# Nanobody Side Chains on a Helical Target: Reading an Interface One Mutation at a Time

The target is a CbbQ/NirQ/NorQ C-terminal domain-containing protein from Thermodesulfobacteriota.

Target sequence: MLEPLSPEQLQDYLYFALETAGNRQLMTDELILTLSAHAANNLRVLNQMAAELLATAAQENLPRLDEALFFKLFSPPMTKSQHRRRK

Starting nanobody sequence: QVQLVESGGGPVEAGGSLRLSCAASGRTSSIRRLAWFRQAPGKEREFLSVLYTSINRVSIADSVKGRFTMSRDPAKITVYLQMNGLKPEDTAVYYCAAQTRRRGLYVDDPSIYDDWGQGTQVTVSS

A model of the two together, with the target as the first chain:
């Protein structure tokens, strides 16, 4: 059954999965909120984003995942008029 | 506002079992999470288990996993804590707690729970 889930249900799914795996502290509260808000009310989308974050964490040996990593991986590119990132 | 009433506590011999009940009333549709905690004399409240109502899933604290299980009556807002293999160190007041506000995300933090029962005493003799 693939019914839409509210952001609150997605948050609880993440908490449940992290607690079950023994890794509740792996994600900050801010990341959990951000993931649930950006998952388009869809558990499959949530799982895909979480999997990419976990893969990055494993490759870079990160002990904790935060909101900054989420935006690094999933944000659209910024335009020049918005930032002076090019050096 | 949610009102919570625990029952089923009492004296029990080591190795025995008890089943605690928590009956919820009032604005029960607003309950996001429903949890069991306990508090031994001189100690802080300890998280035991939580029901995530929106996804109908239960999580159990590692310290009691394998001995305690949490369940709900599917037709009611009543949750149970089945406690097996009880030890003297399980002696405590057992509390049911409900989170109804959408703040606070760590389920083992007592401060996120807005409504608490009065508690039921469990005393395990050796």
């Amino acid at each position: 059954m693939l019914e839409p889930l509210s952001p609150e249900q997605l948050q609880d799914y993440l908490y449940f999965a992290l607690e079950t795996a023994g890794n509740r502290q792996l994600m900050t509260d801010e990341l959990i909120l951000t993931l649930s808000a950006h998952a388009a009310n869809n558990l499959r989308v949530l799982n895909q984003m979480a999997a990419e974050l976990l893969a990055t964490a494993a490759q870079e040996n990160l002990p904790r995942l935060d909101e900054a990593l989420f935006f690094k991986l999933f944000s659209p590119p910024m335009t020049k008029s918005q930032h002076r990132r090019r050096k | 506002q949610v009102q919570l009433v625990e029952s089923g506590g009492g004296p029990v011999e080591a190795g025995g079992s008890l089943r605690l009940s928590c009956a919820a009333s009032g604005r029960t549709s607003s309950i996001r999470r429903l949890a069991w905690f306990r508090q031994a004399p001189g100690k802080e409240r300890e998280f035991l288990s939580v029901l995530y109502t929106s996804i109908n899933r239960v999580s159990i604290a590692d310290s009691v996993k394998g001995r305690f299980t949490m369940s709900r009556d599917p037709a009611k807002i009543t949750v149970y804590l089945q406690m097996n293999g009880l030890k003297p160190e399980d002696t405590a007041v057992y509390y049911c707690a409900a989170q109804t506000r959408r703040r606070g995300l760590y389920v083992d933090d007592p401060s996120i729970y807005d409504d608490w029962g009065q508690g039921t005493q469990v005393t395990v003799s050796s």

Every structure and every verdict on binding in these notes is a prediction, computed from a modeled interface and not measured in a laboratory.

## The end of CDR2 and a CDR3 leucine

The first design combined V58M in CDR2 with L105V in CDR3 (binder residues are numbered straight along the chain, not by an antibody scheme). With V58M and L105V, predicted binding held steady, and the starting nanobody remained the parent. V58 made only marginal contact with the target's F16, and M58 did no more. L105 packed against the target's Y15 and D29, while V105 kept only D29. Valine is shorter than leucine, which may explain the lost contact with Y15. That loss apparently cost little here, although the two mutations were never separated.

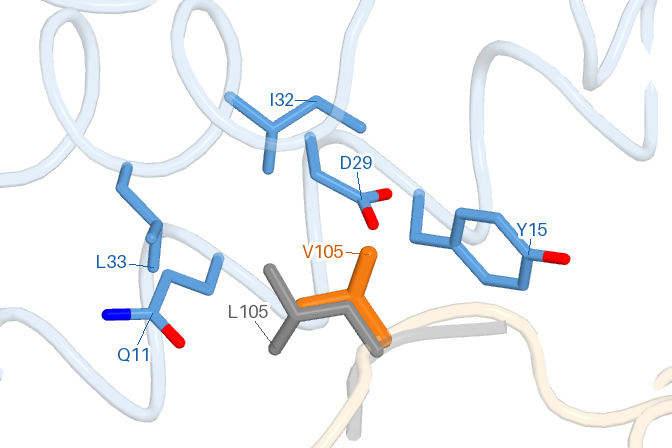
Close-up of L105V, with the old side chain in gray, the new one in orange and target residues Q11, Y15, D29, I32 and L33 in blue. Only one of the repeated predictions is pictured each time, with dashes for its possible hydrogen bonds; only those that persist from model to model count as bonds in the text.

## The center of CDR2

The next design carried I55M. Note: I55M was expected to weaken the complex with the target, so the parent stayed as it was. In the parent, I55 packed against the target's Q9 and D12, a small greasy contact in the middle of CDR2. For M55 the model offered no dependable placement, so there were no new contacts to compare. Methionine is also hydrophobic, so greasiness alone did not satisfy this position. A plausible inference is that the more flexible, unbranched side chain fills the site less well.

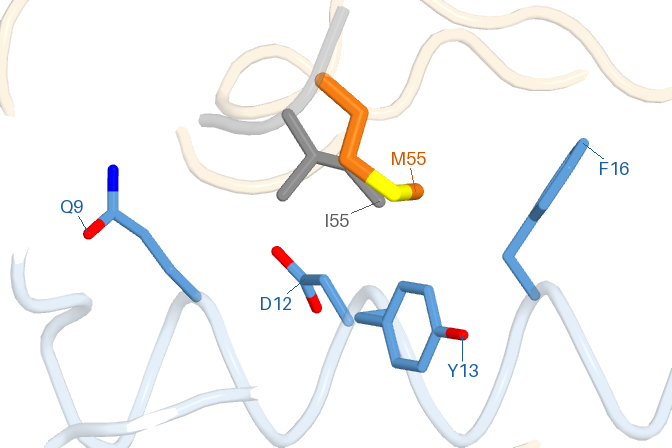
Close-up of I55M, with target residues Q9, D12, Y13 and F16.

Y52F came next, again in CDR2. Per the model, Y52F probably left recognition of the target intact, and the parent was retained. Y52 lay against D12, Y15 and F16 of the target, and F52 covered the same three residues. The binder's V107, in CDR3, also picked up packing on Y15. The mutation removes a hydroxyl and keeps the ring, so the ring probably supplies most of what this position contributes.

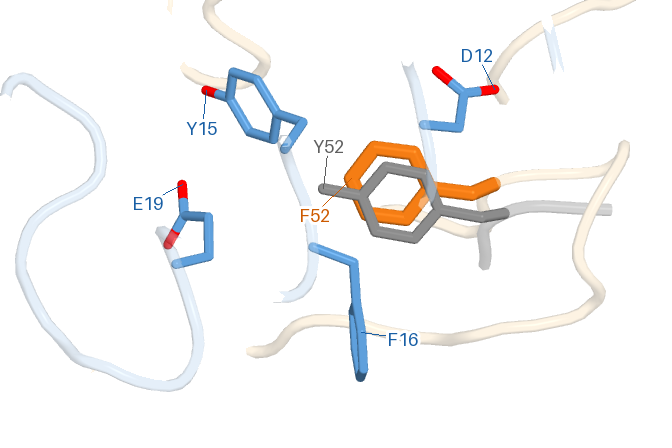
Close-up of Y52F, with target residues D12, Y15, F16 and E19.

Y52R tested the same position with a long, positively charged side chain. The predicted grip of the Y52R variant on the target loosened, and the parent was kept. The setting might seem to welcome arginine, since the target's D12 and E19 are both acidic. Yet the model could not settle R52 into a trustworthy position, and the packing of Y52 on D12, Y15 and F16 had no replacement. The likely lesson is that charge attraction did not make up for the lost aromatic ring.

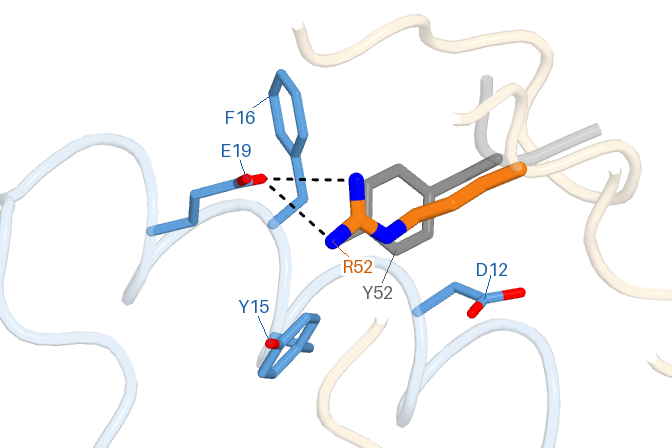
Close-up of Y52R, with target residues D12, Y15, F16 and E19.

## CDR1 arginines alongside CDR2

The following design paired R33K in CDR1 with I55V in CDR2. As a result of R33K and I55V, predicted affinity toward the target was lost, and the parent did not change. R33 had formed a salt bridge with the target's D12, and I55 had packed on Q9 and D12. Neither new residue was positioned with any certainty. Lysine keeps the positive charge and valine keeps the branched, hydrophobic character, so both swaps look conservative on paper. Because they were made together, the setback cannot be assigned to either one.

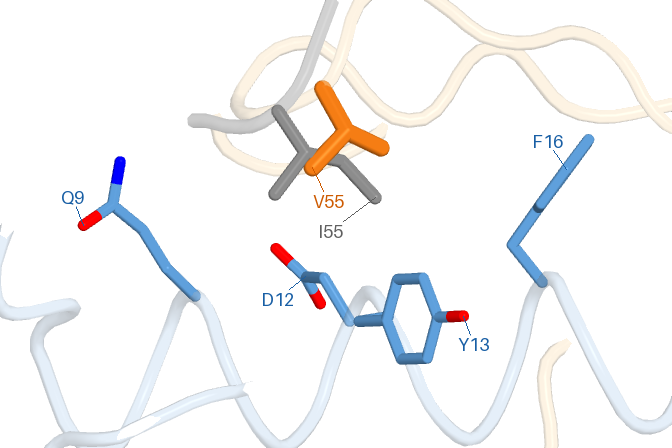
Close-up of I55V, with target residues Q9, D12, Y13 and F16.

R32S and I55D were then made together, one in CDR1 and one in CDR2. With R32S and I55D, predicted binding weakened, and the parent carried on unchanged. R32 had given a hydrogen bond to the target's Q11 and a salt bridge to D12, and I55 had packed on Q9 and D12. The model gave no reliable arrangement for S32 or D55. Serine cannot form a salt bridge, and an aspartate at position 55 would bring negative charge toward the acidic D12. Either change could plausibly hurt, and this pair does not show which mattered more.

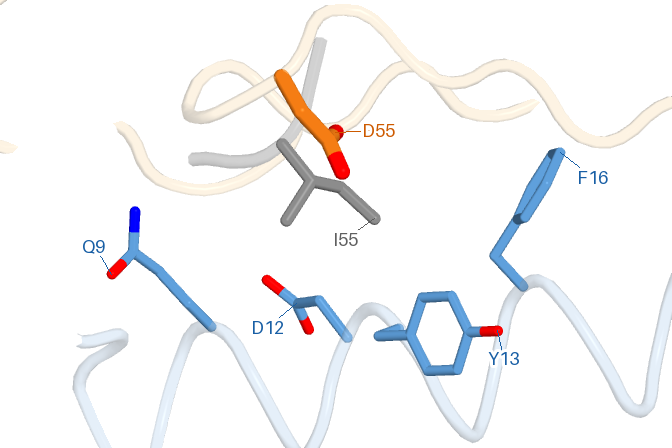
Close-up of I55D, the variant laid onto the earlier design's pose, with target residues Q9, D12, Y13 and F16.

## Ring, chain and polar group at position 52

Y52H returned to the CDR2 tyrosine. Note: Y52H was expected to weaken the complex with the target, leaving the parent in place. Y52's packing on D12, Y15 and F16 was not recovered, as H52 could not be placed with assurance. Histidine is aromatic, but its ring is smaller and more polar than that of tyrosine or phenylalanine. That difference probably matters beside the target's Y15 and F16.

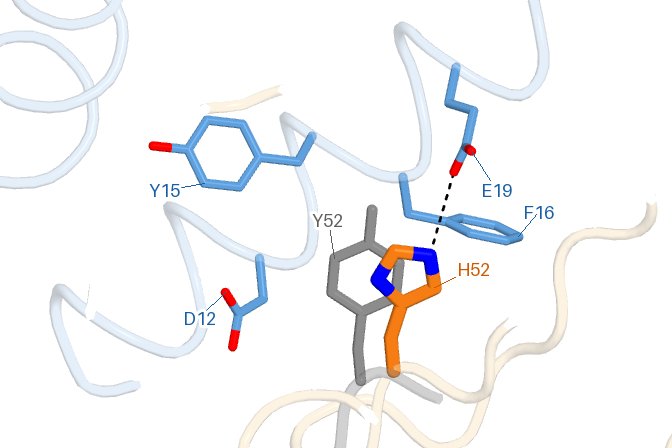
Close-up of Y52H, with target residues D12, Y15, F16 and E19.

Y52L asked whether a purely aliphatic side chain could do the same job. Per the model, Y52L probably impaired recognition of the target, and the parent was kept. L52 is hydrophobic but has no ring, and its position was left unresolved, in contrast to Y52's clear packing on D12, Y15 and F16. Set beside Y52F, this suggests that the position needs a large aromatic surface and not simply a greasy one.

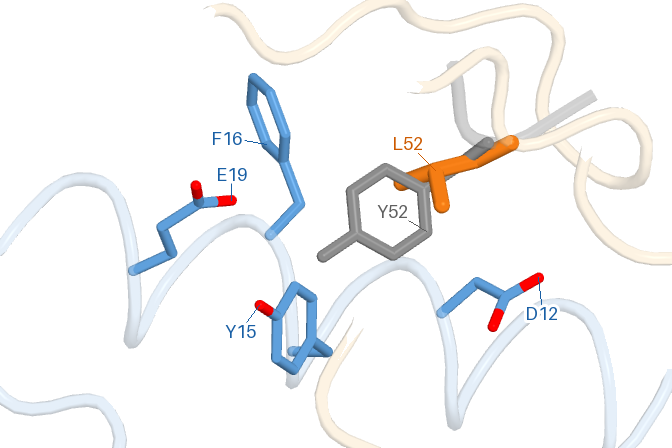
Close-up of Y52L, with target residues D12, Y15, F16 and E19.

The next design joined two CDR2 mutations, I55H and R57F. The predicted grip of the I55H, R57F variant on the target loosened, and the parent stood. I55 had packed on Q9 and D12, and R57 had lain against F16. Neither replacement could be located convincingly. Histidine is more polar than isoleucine, which may suit position 55 poorly. Phenylalanine at 57 might have been expected to pair well with F16, but any such benefit did not show in the combination, and its separate effect is unknown.

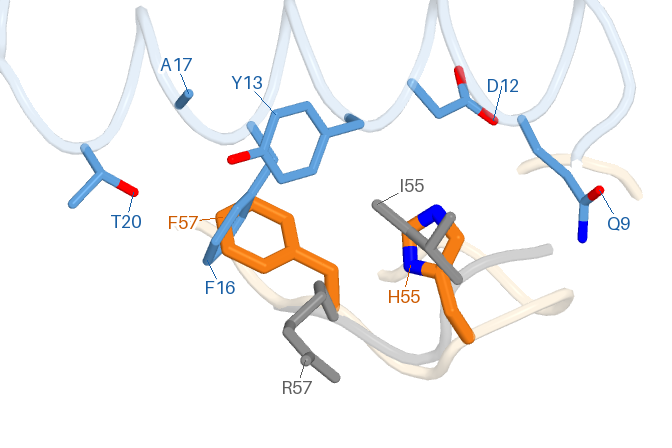
Close-up of I55H and R57F, the variant laid onto the earlier design's pose, with target residues Q9, D12, Y13, F16, A17 and T20.

Y52N put a small, polar side chain in the aromatic position. As a result of Y52N, predicted affinity toward the target was lost, and the parent was unchanged. Asparagine offers far less surface than tyrosine to lay over D12, Y15 and F16, and the model found no firm position for it. Small size and polarity together are the likely problem.

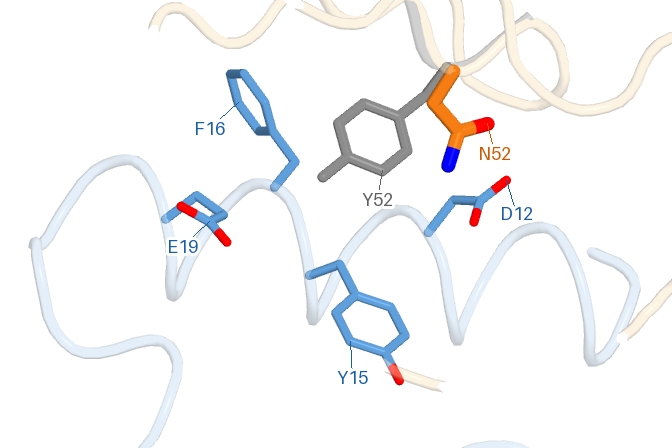
Close-up of Y52N, the variant laid onto the earlier design's pose, with target residues D12, Y15, F16 and E19.

## Positions 54 and 59, near the target's acidic residues

S54L changed a small polar residue of CDR2 to a larger hydrophobic one. With S54L, predicted binding improved, and this variant became the new parent. S54 had hydrogen-bonded to D12, and its backbone had done the same to Q9. L54 gave up the bond to D12, kept the backbone bond to Q9, and gained packing on the target's E8. Elsewhere, the binder's S59 gained a hydrogen bond to E19, and Y106 exchanged its packing on R24 for packing on Y15. The added hydrophobic bulk probably outweighed the lost polar contact, though the shifts at S59 and Y106 may have helped.

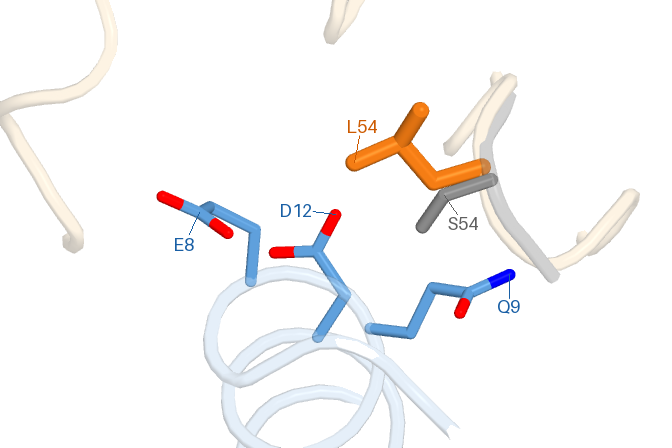
Close-up of S54L, with target residues E8, Q9 and D12.

S59D followed, built on the S54L parent. Note: S59D was expected to weaken the complex with the target, and by a wide margin, so the S54L design remained the parent. S59 had hydrogen-bonded to the target's E19. Aspartate carries a negative charge, as E19 does, so repulsion is the simplest inference. The model gave no secure view of D59 from which to confirm it.

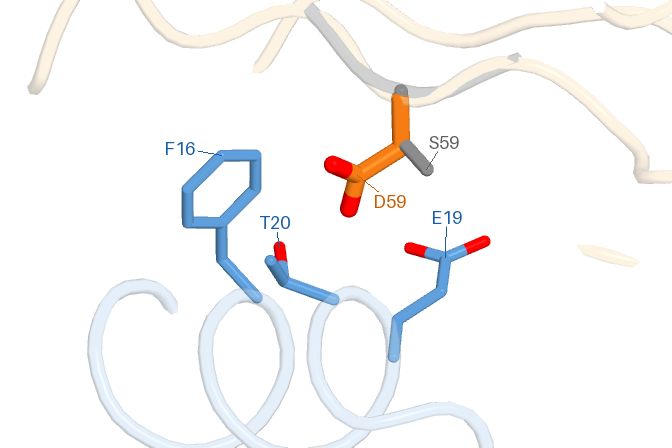
Close-up of S59D, the variant laid onto the earlier design's pose, with target residues F16, E19 and T20.

## Position 55 again, with a CDR3 arginine

I55K in CDR2 was paired with R102S in CDR3. Per the model, I55K and R102S probably impaired recognition of the target severely, and the parent was kept. In this parent, I55 packed on Q9, D12, Y13 and F16, a broader contact than in the starting design, and R102 formed a salt bridge with E8. Serine cannot replace that charge pairing, and lysine puts a charged group where a hydrophobic one had been. Neither new residue was confidently modeled, and the two losses cannot be weighed separately.

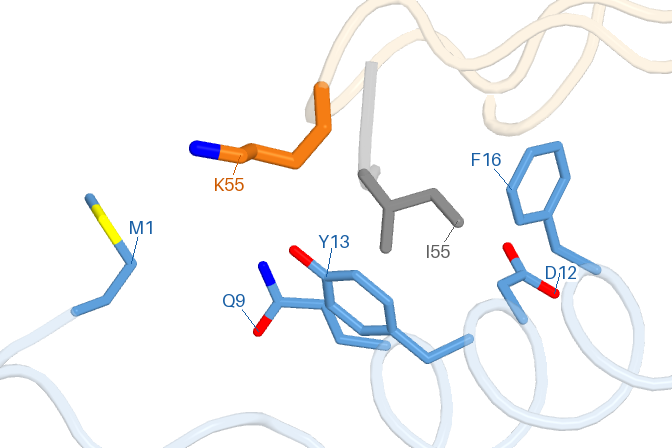
Close-up of I55K, the variant laid onto the earlier design's pose, with target residues M1, Q9, D12, Y13 and F16.

I55Y tested a large aromatic residue at the same CDR2 position, this time alone. The predicted grip of the I55Y variant on the target loosened greatly, and the parent held its place. Tyrosine is much bulkier than isoleucine, and it probably could not fit where I55 had packed on Q9, D12, Y13 and F16. No credible set of contacts emerged for Y55. The aromatic character that served position 52 did not carry over to position 55.

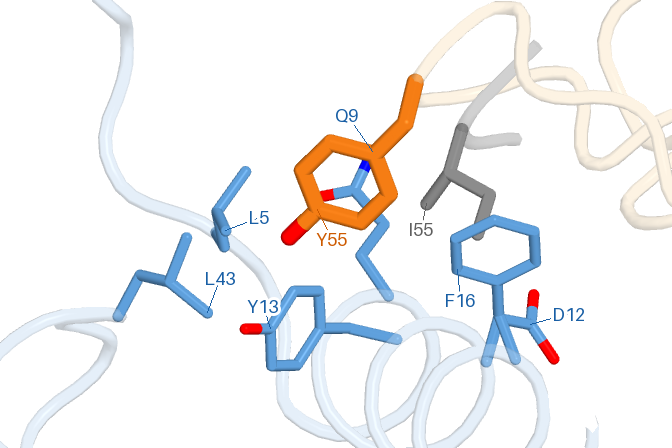
Close-up of I55Y, with target residues L5, Q9, D12, Y13, F16 and L43.

Y52G removed the neighboring aromatic side chain altogether. As a result of Y52G, much of the predicted affinity toward the target was lost, and the parent was not replaced. Y52 in this parent packed on D12, Y15 and F16 and also hydrogen-bonded to E19. Glycine has no side chain with which to do either, which is probably reason enough.

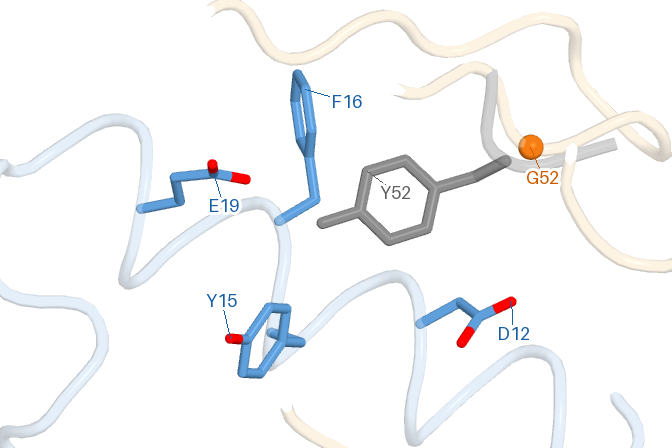
Close-up of Y52G, the variant laid onto the earlier design's pose, with target residues D12, Y15, F16 and E19.

## CDR2 and CDR3 changed together

Y52F reappeared, now with Y106V in CDR3. With Y52F and Y106V, predicted binding improved greatly, and the double variant became the new parent. F52 kept the packing on D12, Y15 and F16 but lost the hydrogen bond to E19. Y106 had packed on Y15 and D29, whereas V106 made only slight contact with Y15, R24 and D29. I55 also lost its packing on Q9, and the binder's D108 lost a salt bridge with R24. On contacts alone this looks like a step back, so they do not explain the gain. Y52F by itself had been neutral in the starting design, which hints that Y106V, or the new combination, mattered, but no variant isolates it.

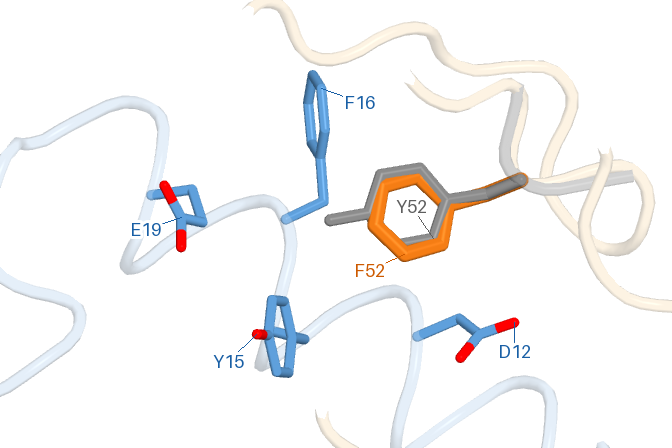
Close-up of Y52F, with target residues D12, Y15, F16 and E19.

I55L and L105I were then introduced together, in CDR2 and CDR3. Note: I55L and L105I were expected to weaken the complex with the target substantially, and the parent survived. I55 had packed on D12 and F16, and L105 on Y15, D29 and I32. Leucine and isoleucine are the same size and similarly hydrophobic, so the difference is one of shape. Shape may therefore matter at one or both positions, but neither new residue was placed clearly enough to say which.

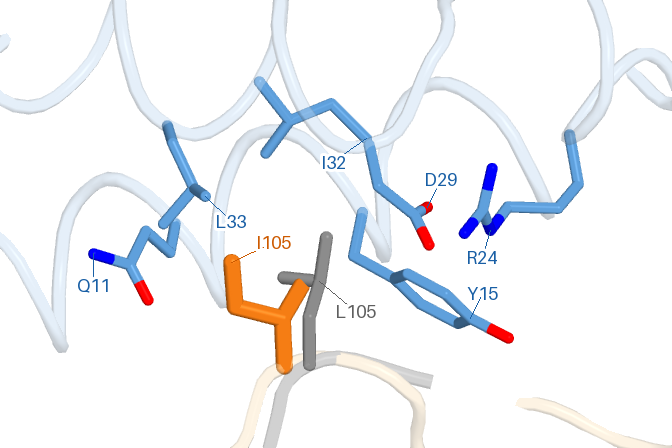
Close-up of L105I, with target residues Q11, Y15, R24, D29, I32 and L33.

The overall best design was thus the one carrying S54L, Y52F and Y106V, predicted to bind far better than the starting nanobody, with moderate confidence in its modeled interface.

Final nanobody sequence: QVQLVESGGGPVEAGGSLRLSCAASGRTSSIRRLAWFRQAPGKEREFLSVLFTLINRVSIADSVKGRFTMSRDPAKITVYLQMNGLKPEDTAVYYCAAQTRRRGLVVDDPSIYDDWGQGTQVTVSS

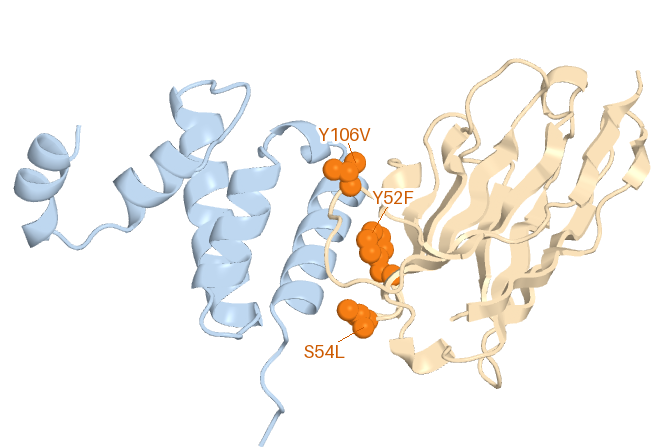
The whole final complex, with the target in pale blue, the binder in pale orange, and the side chains that differ from the start shown as orange spheres.

## What this target wants from a binder

The predictions favor a large aromatic residue at position 52, facing the target's D12, Y15 and F16. Phenylalanine and tyrosine were both tolerated there, while arginine, histidine, leucine, asparagine and glycine all did worse.

At position 55 they favor keeping isoleucine. Every replacement tried ranked lower, but only methionine and tyrosine were tested alone, so the verdicts on valine, aspartate, histidine, lysine and leucine remain shared with their partner mutations.

At position 54 they favor leucine over serine, with its packing near E8 and Q9. At 59 they warn against adding negative charge near E19.

The target's acidic E8 and D12 appear to suit the positively charged R102, R32 and R33. Retaining these arginines is sensible, although each was changed only alongside position 55. In CDR3, L105 packs on Y15, D29 and I32. Valine there was tolerated in one pairing, and isoleucine was part of a pairing that fared much worse. Valine at 106 belongs to the best design, but its own contribution is still an open question.